Nanobody edits at a helical surface of an Lrp/AsnC family regulator

The binder covers a largely helical surface of an Lrp/AsnC family transcriptional regulator from Halobacteria, where acidic and basic side chains lie among aromatic and aliphatic ones. All structures and outcomes described here come from computation, not from experiment.

Target sequence: MDMANIRLNDADEAILQHLRDGRVTAAFLAKRTDWEREYLTQRLIRLDEHDLVQNLEGVGLYELLDEPVQA

Starting nanobody (VHH) sequence: EVQLLESGGGEVQPGGSLRLSCAASGFTISDNYVSWYRQAPGKQREWVSVITTSGRTYYAESVKGRFTISRDNAKNTLYLQMSSLRAEDTAVYYCAKINDGGDGGRGGSRMYWGQGTLVTVKP

Computed backbone of the complex, before any changes:
């Protein structure tokens, strides 16, 4: 139950950590982590839904919009 | 046991329509992000659409305005209404949900997949 904040799992935290170094794709993250590309795609979509990241030009290249702690 | 069973695929002319179904068991569809993916011959599987727990819908740019995701909670079934179909929509379509169980252990699946249903749009 999310009262005021988005809940983050380990994959979300890894995504956000990589985003601090620059833009990512799900394919890039799959090479740098133990999660599958399809799973990372779903985590990225969820983060985008909550305005923490954005999908640049709709092409699956993501960048950080906001840090999740204050959301 | 989580199961996802897709149906509704077939051959269609360009500009035609098809409705795909995904019957779910072992979980409640409205309590999960449930999505459609597709895999064209020789290509990586790509995301198509998702419906969230609150009922919001999201689409890949390539299908916006042509595809509609929906669900029927009483039947525990996910749908994809496809219209204005093009040759590039030819693919095996998969229904999927993420595995949200805690750690899941090393090597555990993070996605549950159906077997897929083939959509062929004639050139």

Numbering is sequential along each chain and follows no antibody scheme. In the starting design, which serves as the first lead, framework residues Tyr37, Gln44, Arg45, Trp47 and Trp113 cover the target helix from Arg37 to Ile45. Binder Tyr33 and Tyr58 hydrogen-bond to target Glu49, while the CDR3 loop gathers around target Tyr39.

M111F, in CDR3, ranks about the same as the starting design. The methionine rests against target Tyr39, and the phenylalanine also reaches Glu38 and Gln42. This and other gains may be offset by the loss of framework contacts with target Arg37 and Glu38. The edit is not kept.

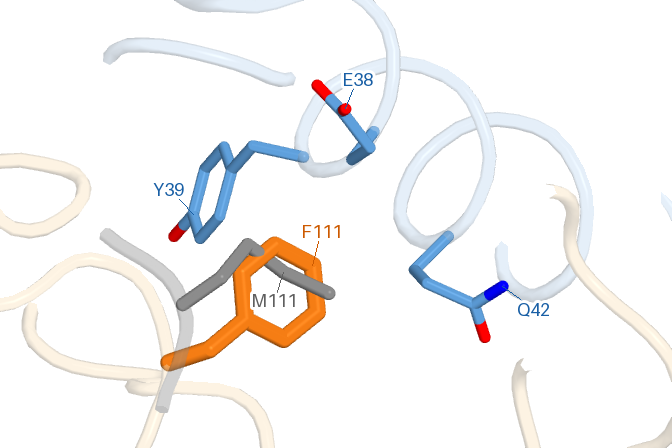
M111F beside target Glu38, Tyr39 and Gln42, with the old side chain in gray, the new one in orange and target residues in blue. Throughout, dashed lines are the polar contacts of just the one model drawn; the description keeps to bonds found in a majority of the models.

D31E/G104R/S109T also leaves the ranking essentially unchanged and is set aside. Position 31 in CDR1 and position 104 in CDR3 have no stable target contact before or after, and position 109 gives up only a marginal one with target Glu36.

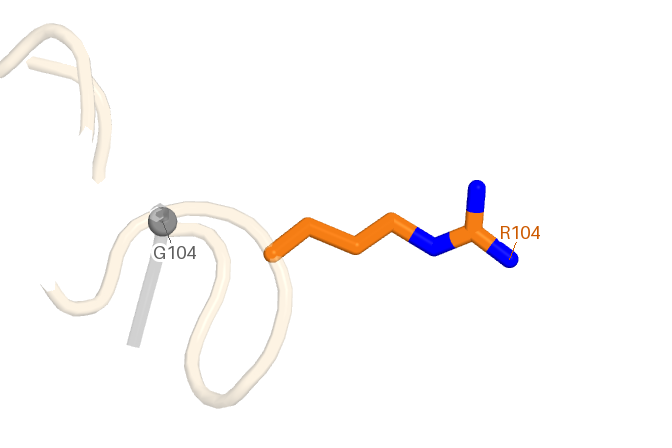
G104R, with the old binder laid onto the new pose and no target residue near enough to draw.

S35E/Y58N ranks far worse. In the current lead, Ser35 of CDR1 grazes target Gln42, and Tyr58 of CDR2 lies against target Glu49 and hydrogen-bonds to it. The variant has no reliable pose. A larger, charged residue at 35 may fit poorly, or asparagine may be too short at 58, but the effects cannot be separated.

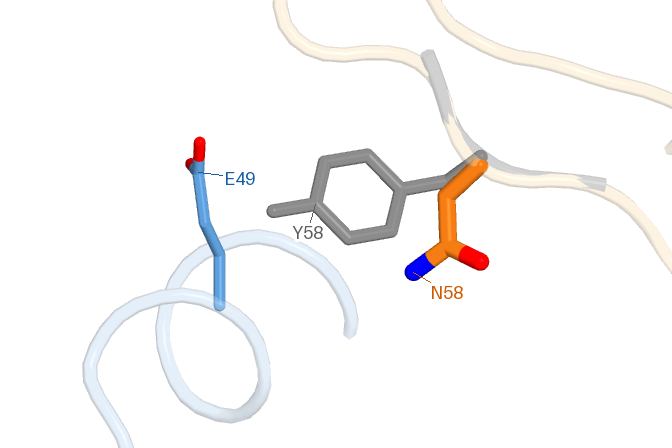
Y58N near target Glu49, with the variant laid onto the earlier design's pose.

The variant S35M/V50I/S109T ranks worse. The original residues make only light contacts: Ser35 with target Gln42, Val50 of CDR2 with Gln42 and Ile45, and Ser109 with Glu36. The new complex cannot be placed with confidence, so crowding of the helix by the bulkier residues at 35 and 50 is only a possible cause.

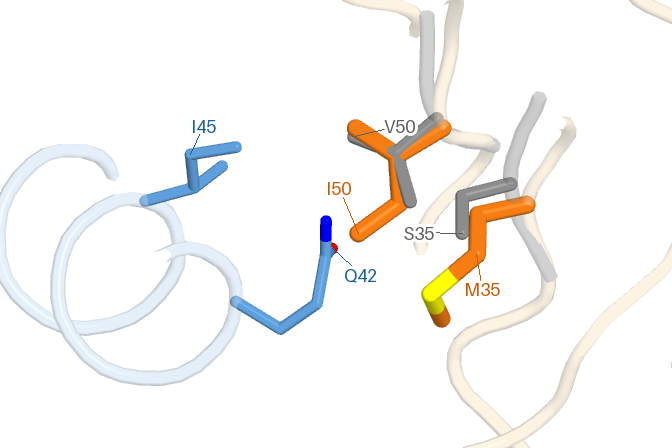
V50I and S35M with target Gln42 and Ile45.

D100E, in CDR3, ranks better and becomes the current lead. The aspartate has no steady partner, whereas the glutamate just reaches target Asn9 and Arg43. The binder's Gly101 backbone gains a hydrogen bond to target Asn9, Ile98 meets target Arg43, and Arg56 meets target Glu49, although Arg45 loses its salt bridge to target Glu38. The benefit may come from this wider adjustment more than from the glutamate's own contacts.

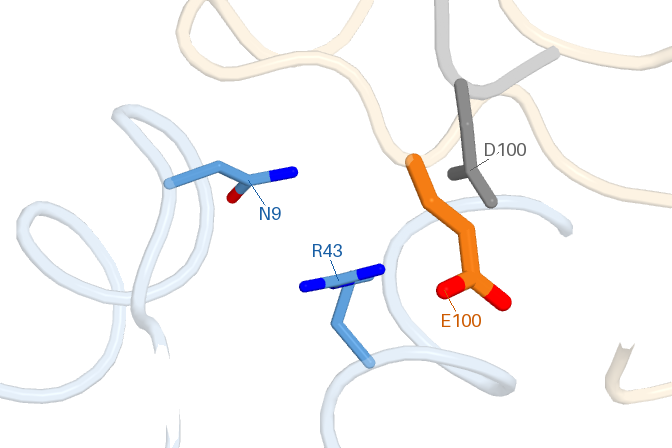
D100E with target Asn9 and Arg43.

With T52D/G101Y, the design ranks worse. Thr52 in CDR2 hydrogen-bonds to target Glu49, and the Gly101 backbone to target Asn9, but neither replacement holds a contact. Hydrogen bonds from binder Ser54, Gly102 and Arg110 are lost too. Repulsion between the new aspartate and Glu49 is plausible, as is a change in CDR3 shape once a flexible glycine is removed.

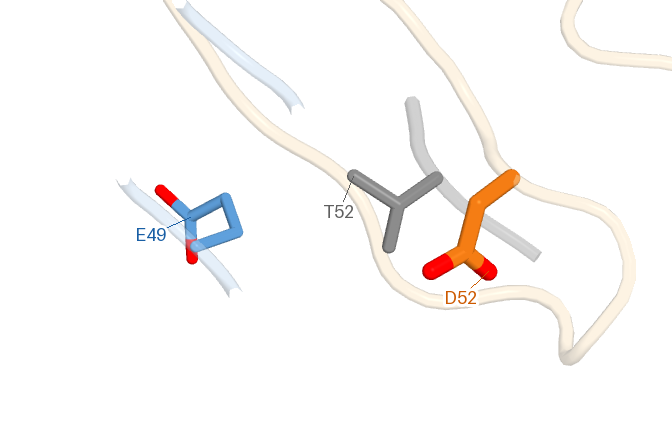
T52D with target Glu49.

I98Y/R110I, both in CDR3, ranks far worse. Ile98 sits against target Tyr39, Gln42 and Arg43. Arg110 lies along target Trp35, Glu36 and Tyr39, forming a salt bridge with Glu36 and a hydrogen bond to the Asp34 backbone. No dependable pose emerges for the variant. Isoleucine cannot make those polar interactions, and tyrosine may be too large at 98, so either edit could be responsible.

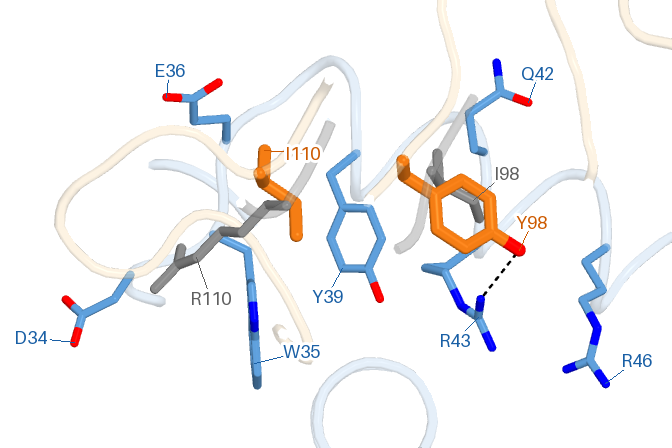
R110I and I98Y with target residues including Asp34, Glu36, Tyr39 and Gln42.

E100K/G102N/R110Y likewise ranks far worse, and its pose is uncertain. It puts a positive charge where Glu100 approaches target Arg43, replaces a glycine whose backbone bonds to that of target Asp10, and again removes the arginine beside target Asp34 and Glu36. Any of these could disturb the fit of CDR3.

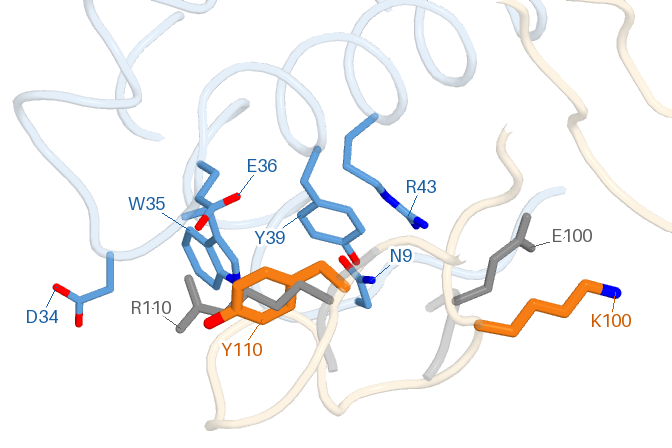
R110Y and E100K with target residues including Asn9, Asp34, Glu36 and Arg43.

The single edit Y58A ranks worse. In the current lead, Tyr58 leans on target Ile45, while alanine makes no lasting contact. The more distant CDR3 contacts with target Asn9, Asp10 and Arg43 also disappear, suggesting that a ring at 58 helps seat the binder as a whole.

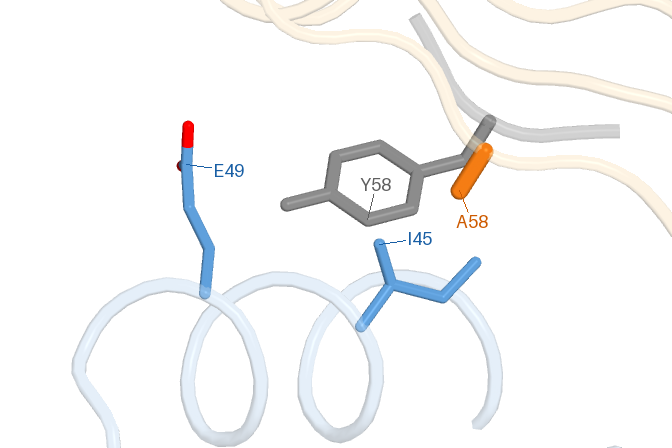
Y58A with target Ile45 and Glu49.

Y33K, in CDR1, ranks worse as well. The tyrosine lies against target Arg46 and donates a hydrogen bond to Glu49, and with lysine there is no trustworthy pose. Lysine could in principle pair with Glu49, but it lacks the flat ring and would bring a like charge near Arg46, which may explain the decline.

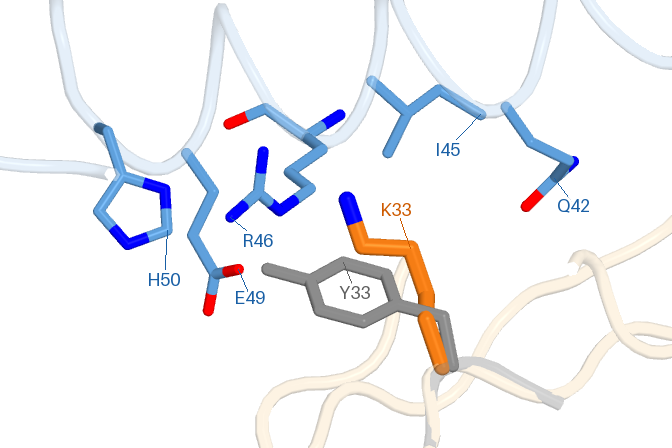
Y33K near target Ile45, Arg46 and Glu49, with the variant laid onto the earlier design's pose.

R110Q ranks better and joins D100E in the current lead. Glutamine gives up the salt bridge with target Glu36 but keeps the packing against Trp35, Glu36 and Tyr39, and it hydrogen-bonds to the backbone of Glu36 as well as Asp34. Binder Arg106 also gains a salt bridge with target Asp34. Position 110 thus appears to need backbone hydrogen bonding more than positive charge, which an amide supplies more readily than the isoleucine or tyrosine tried earlier.

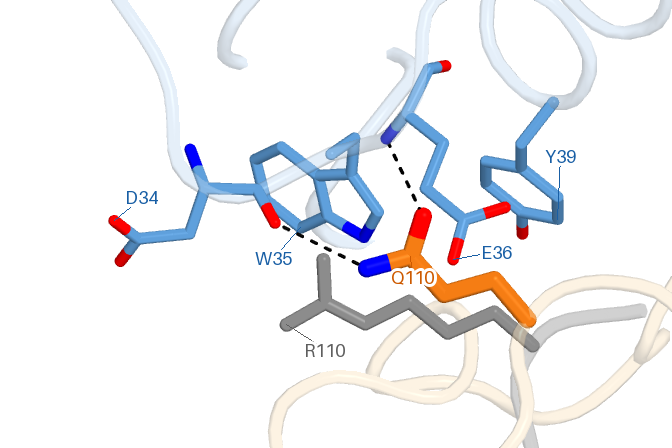
R110Q with target Asp34, Trp35, Glu36 and Tyr39.

R106V makes no appreciable difference to the ranking and is not adopted. Valine loses this CDR3 arginine's salt bridge with target Asp34 and its contact with Trp35, and the loop's backbone bonds to target Asn9, Asp10 and Tyr39 go too. The contacts do not explain why these losses are tolerated.

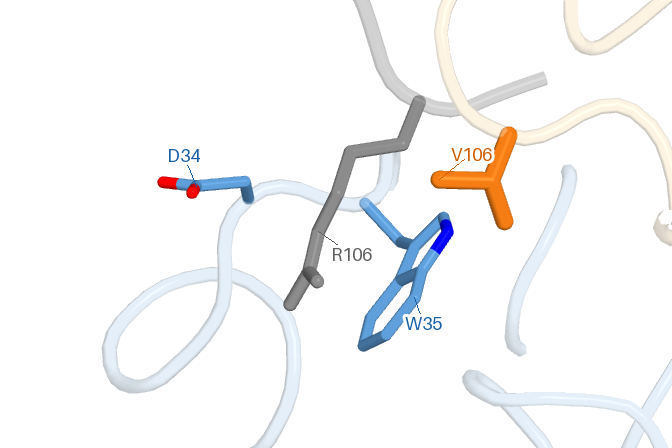
R106V with target Asp34 and Trp35.

The pair Y58H/I98P ranks better, and both edits are carried forward. Histidine only brushes target Ile45 and Glu49, where tyrosine packs more fully, and proline preserves the isoleucine's contacts with target Tyr39 and Gln42. Binder Ser54 loses its hydrogen bond to Glu49, so the contacts offer no clear reason for the gain. Proline may stiffen CDR3 in a suitable shape, but neither edit is tested alone.

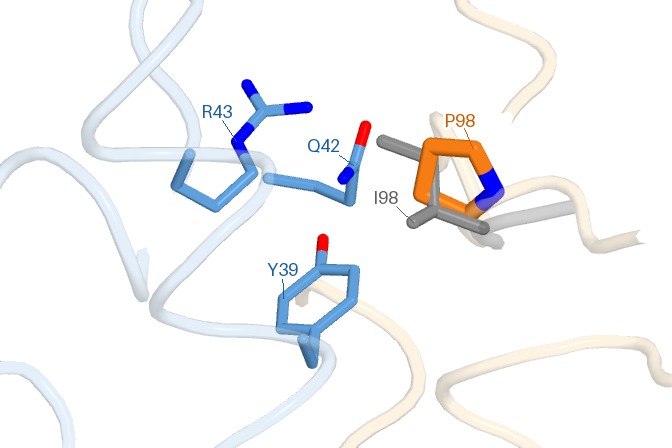
I98P with target Tyr39, Gln42 and Arg43.

E100D, a return to the starting residue, ranks about level with the current lead, which keeps Glu100. Both acids now form a salt bridge with target Arg43. The earlier advantage of glutamate therefore seems to depend on the surrounding sequence.

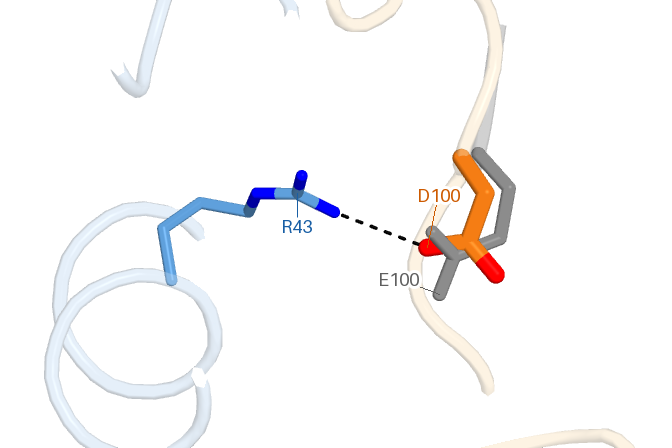
E100D with target Arg43.

With S109P, the ranking again holds roughly steady, and Ser109 stays. Neither residue has a persistent target contact at this CDR3 position. Binder Arg106 loses its salt bridge with target Asp34, a further sign that this pairing is dispensable.

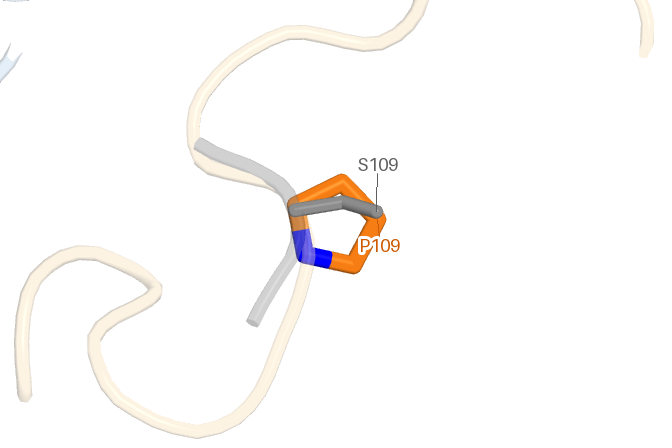
S109P, with no target residue near enough to draw.

T52H/G102N/D103Y ranks far worse. In the current lead, Thr52 touches target Glu49, Gly102 bonds backbone to backbone with target Asp10, and Asp103 skims target Asp10 and Trp35. The variant adopts a different pose, with His52 at target Glu63 and Leu64, Asn102 bonded to the backbone of target Arg23, and Tyr103 against target Phe28. These contacts apparently do not compensate for the old arrangement, and the shift cannot be assigned to one edit.

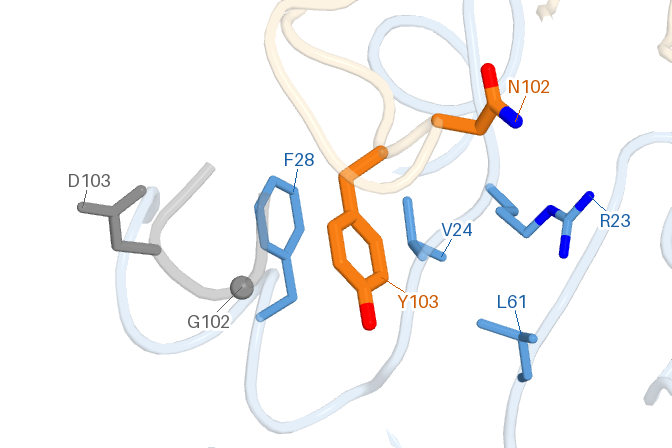
D103Y and G102N with target Arg23, Val24, Phe28 and Leu61, the old binder laid onto the new pose.

V34M/S35A/E100D ranks better, and all three edits are kept. Position 34 in CDR1 has no stable target contact as either residue. Alanine at 35 trades the serine's hydrogen bond to target Gln42 for a light touch, and Asp100 maintains the salt bridge with target Arg43. Binder Tyr33 gains packing against target Glu49, and Arg106 switches its salt bridge from target Asp34 to Asp10. Since E100D alone is neutral, the CDR1 edits probably contribute, perhaps by adjusting how the binder sits on the helix.

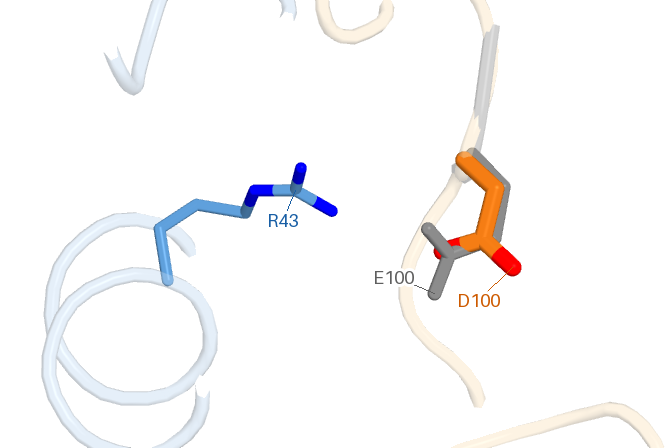
E100D beside target Arg43.

This variant is the best design overall. It ranks far better than the start, and its predicted interface is confident. Its net edits are V34M/S35A/Y58H/I98P/R110Q, with position 100 back at aspartate.

Final sequence: EVQLLESGGGEVQPGGSLRLSCAASGFTISDNYMAWYRQAPGKQREWVSVITTSGRTHYAESVKGRFTISRDNAKNTLYLQMSSLRAEDTAVYYCAKPNDGGDGGRGGSQMYWGQGTLVTVKP

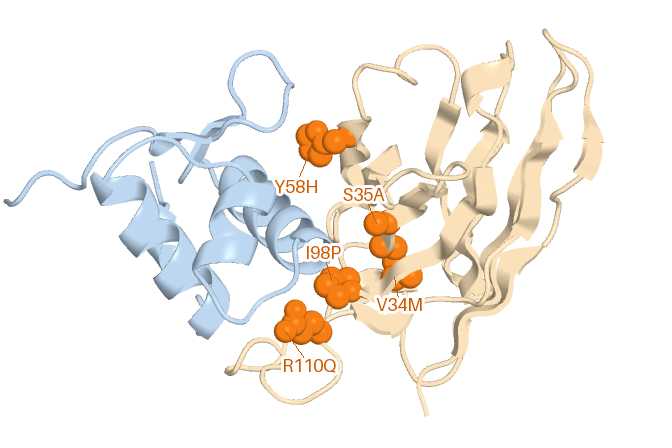
The whole final complex, with the target in pale blue, the binder in pale orange and side chains that differ from the start as orange spheres.

Against this target, the predictions favor a binder that lays aromatic side chains along the helix and hydrogen-bonds to the neighboring loops. Framework Tyr37, Trp47 and Trp113 cover target Glu38, Thr41, Gln42 and Ile45, and binder Arg45 pairs with Glu38, although these positions are never varied. Near target Arg46 and Glu49, the favored residues are tyrosine at 33 and a polar ring, tyrosine or histidine, at 58, supported by binder Thr52 and Arg56. In CDR3, the clearest preference is for glutamine at 110, bonded to the backbone of target Asp34 and Glu36. The best models also have a compact nonpolar residue at 98 against target Tyr39, either acid at 100 facing target Arg43, and glycines at 101 and 102 whose backbones meet target Asn9 and Asp10. Positions 106, 109 and 111 each tolerate a single substitution without gain.

The predictions disfavor lysine at 33 and alanine at 58. On the weaker evidence of combined edits, they also argue against large residues at 35, aspartate or histidine at 52, tyrosine at 98, lysine at 100, replacement of the glycines at 101 and 102, and isoleucine or tyrosine at 110.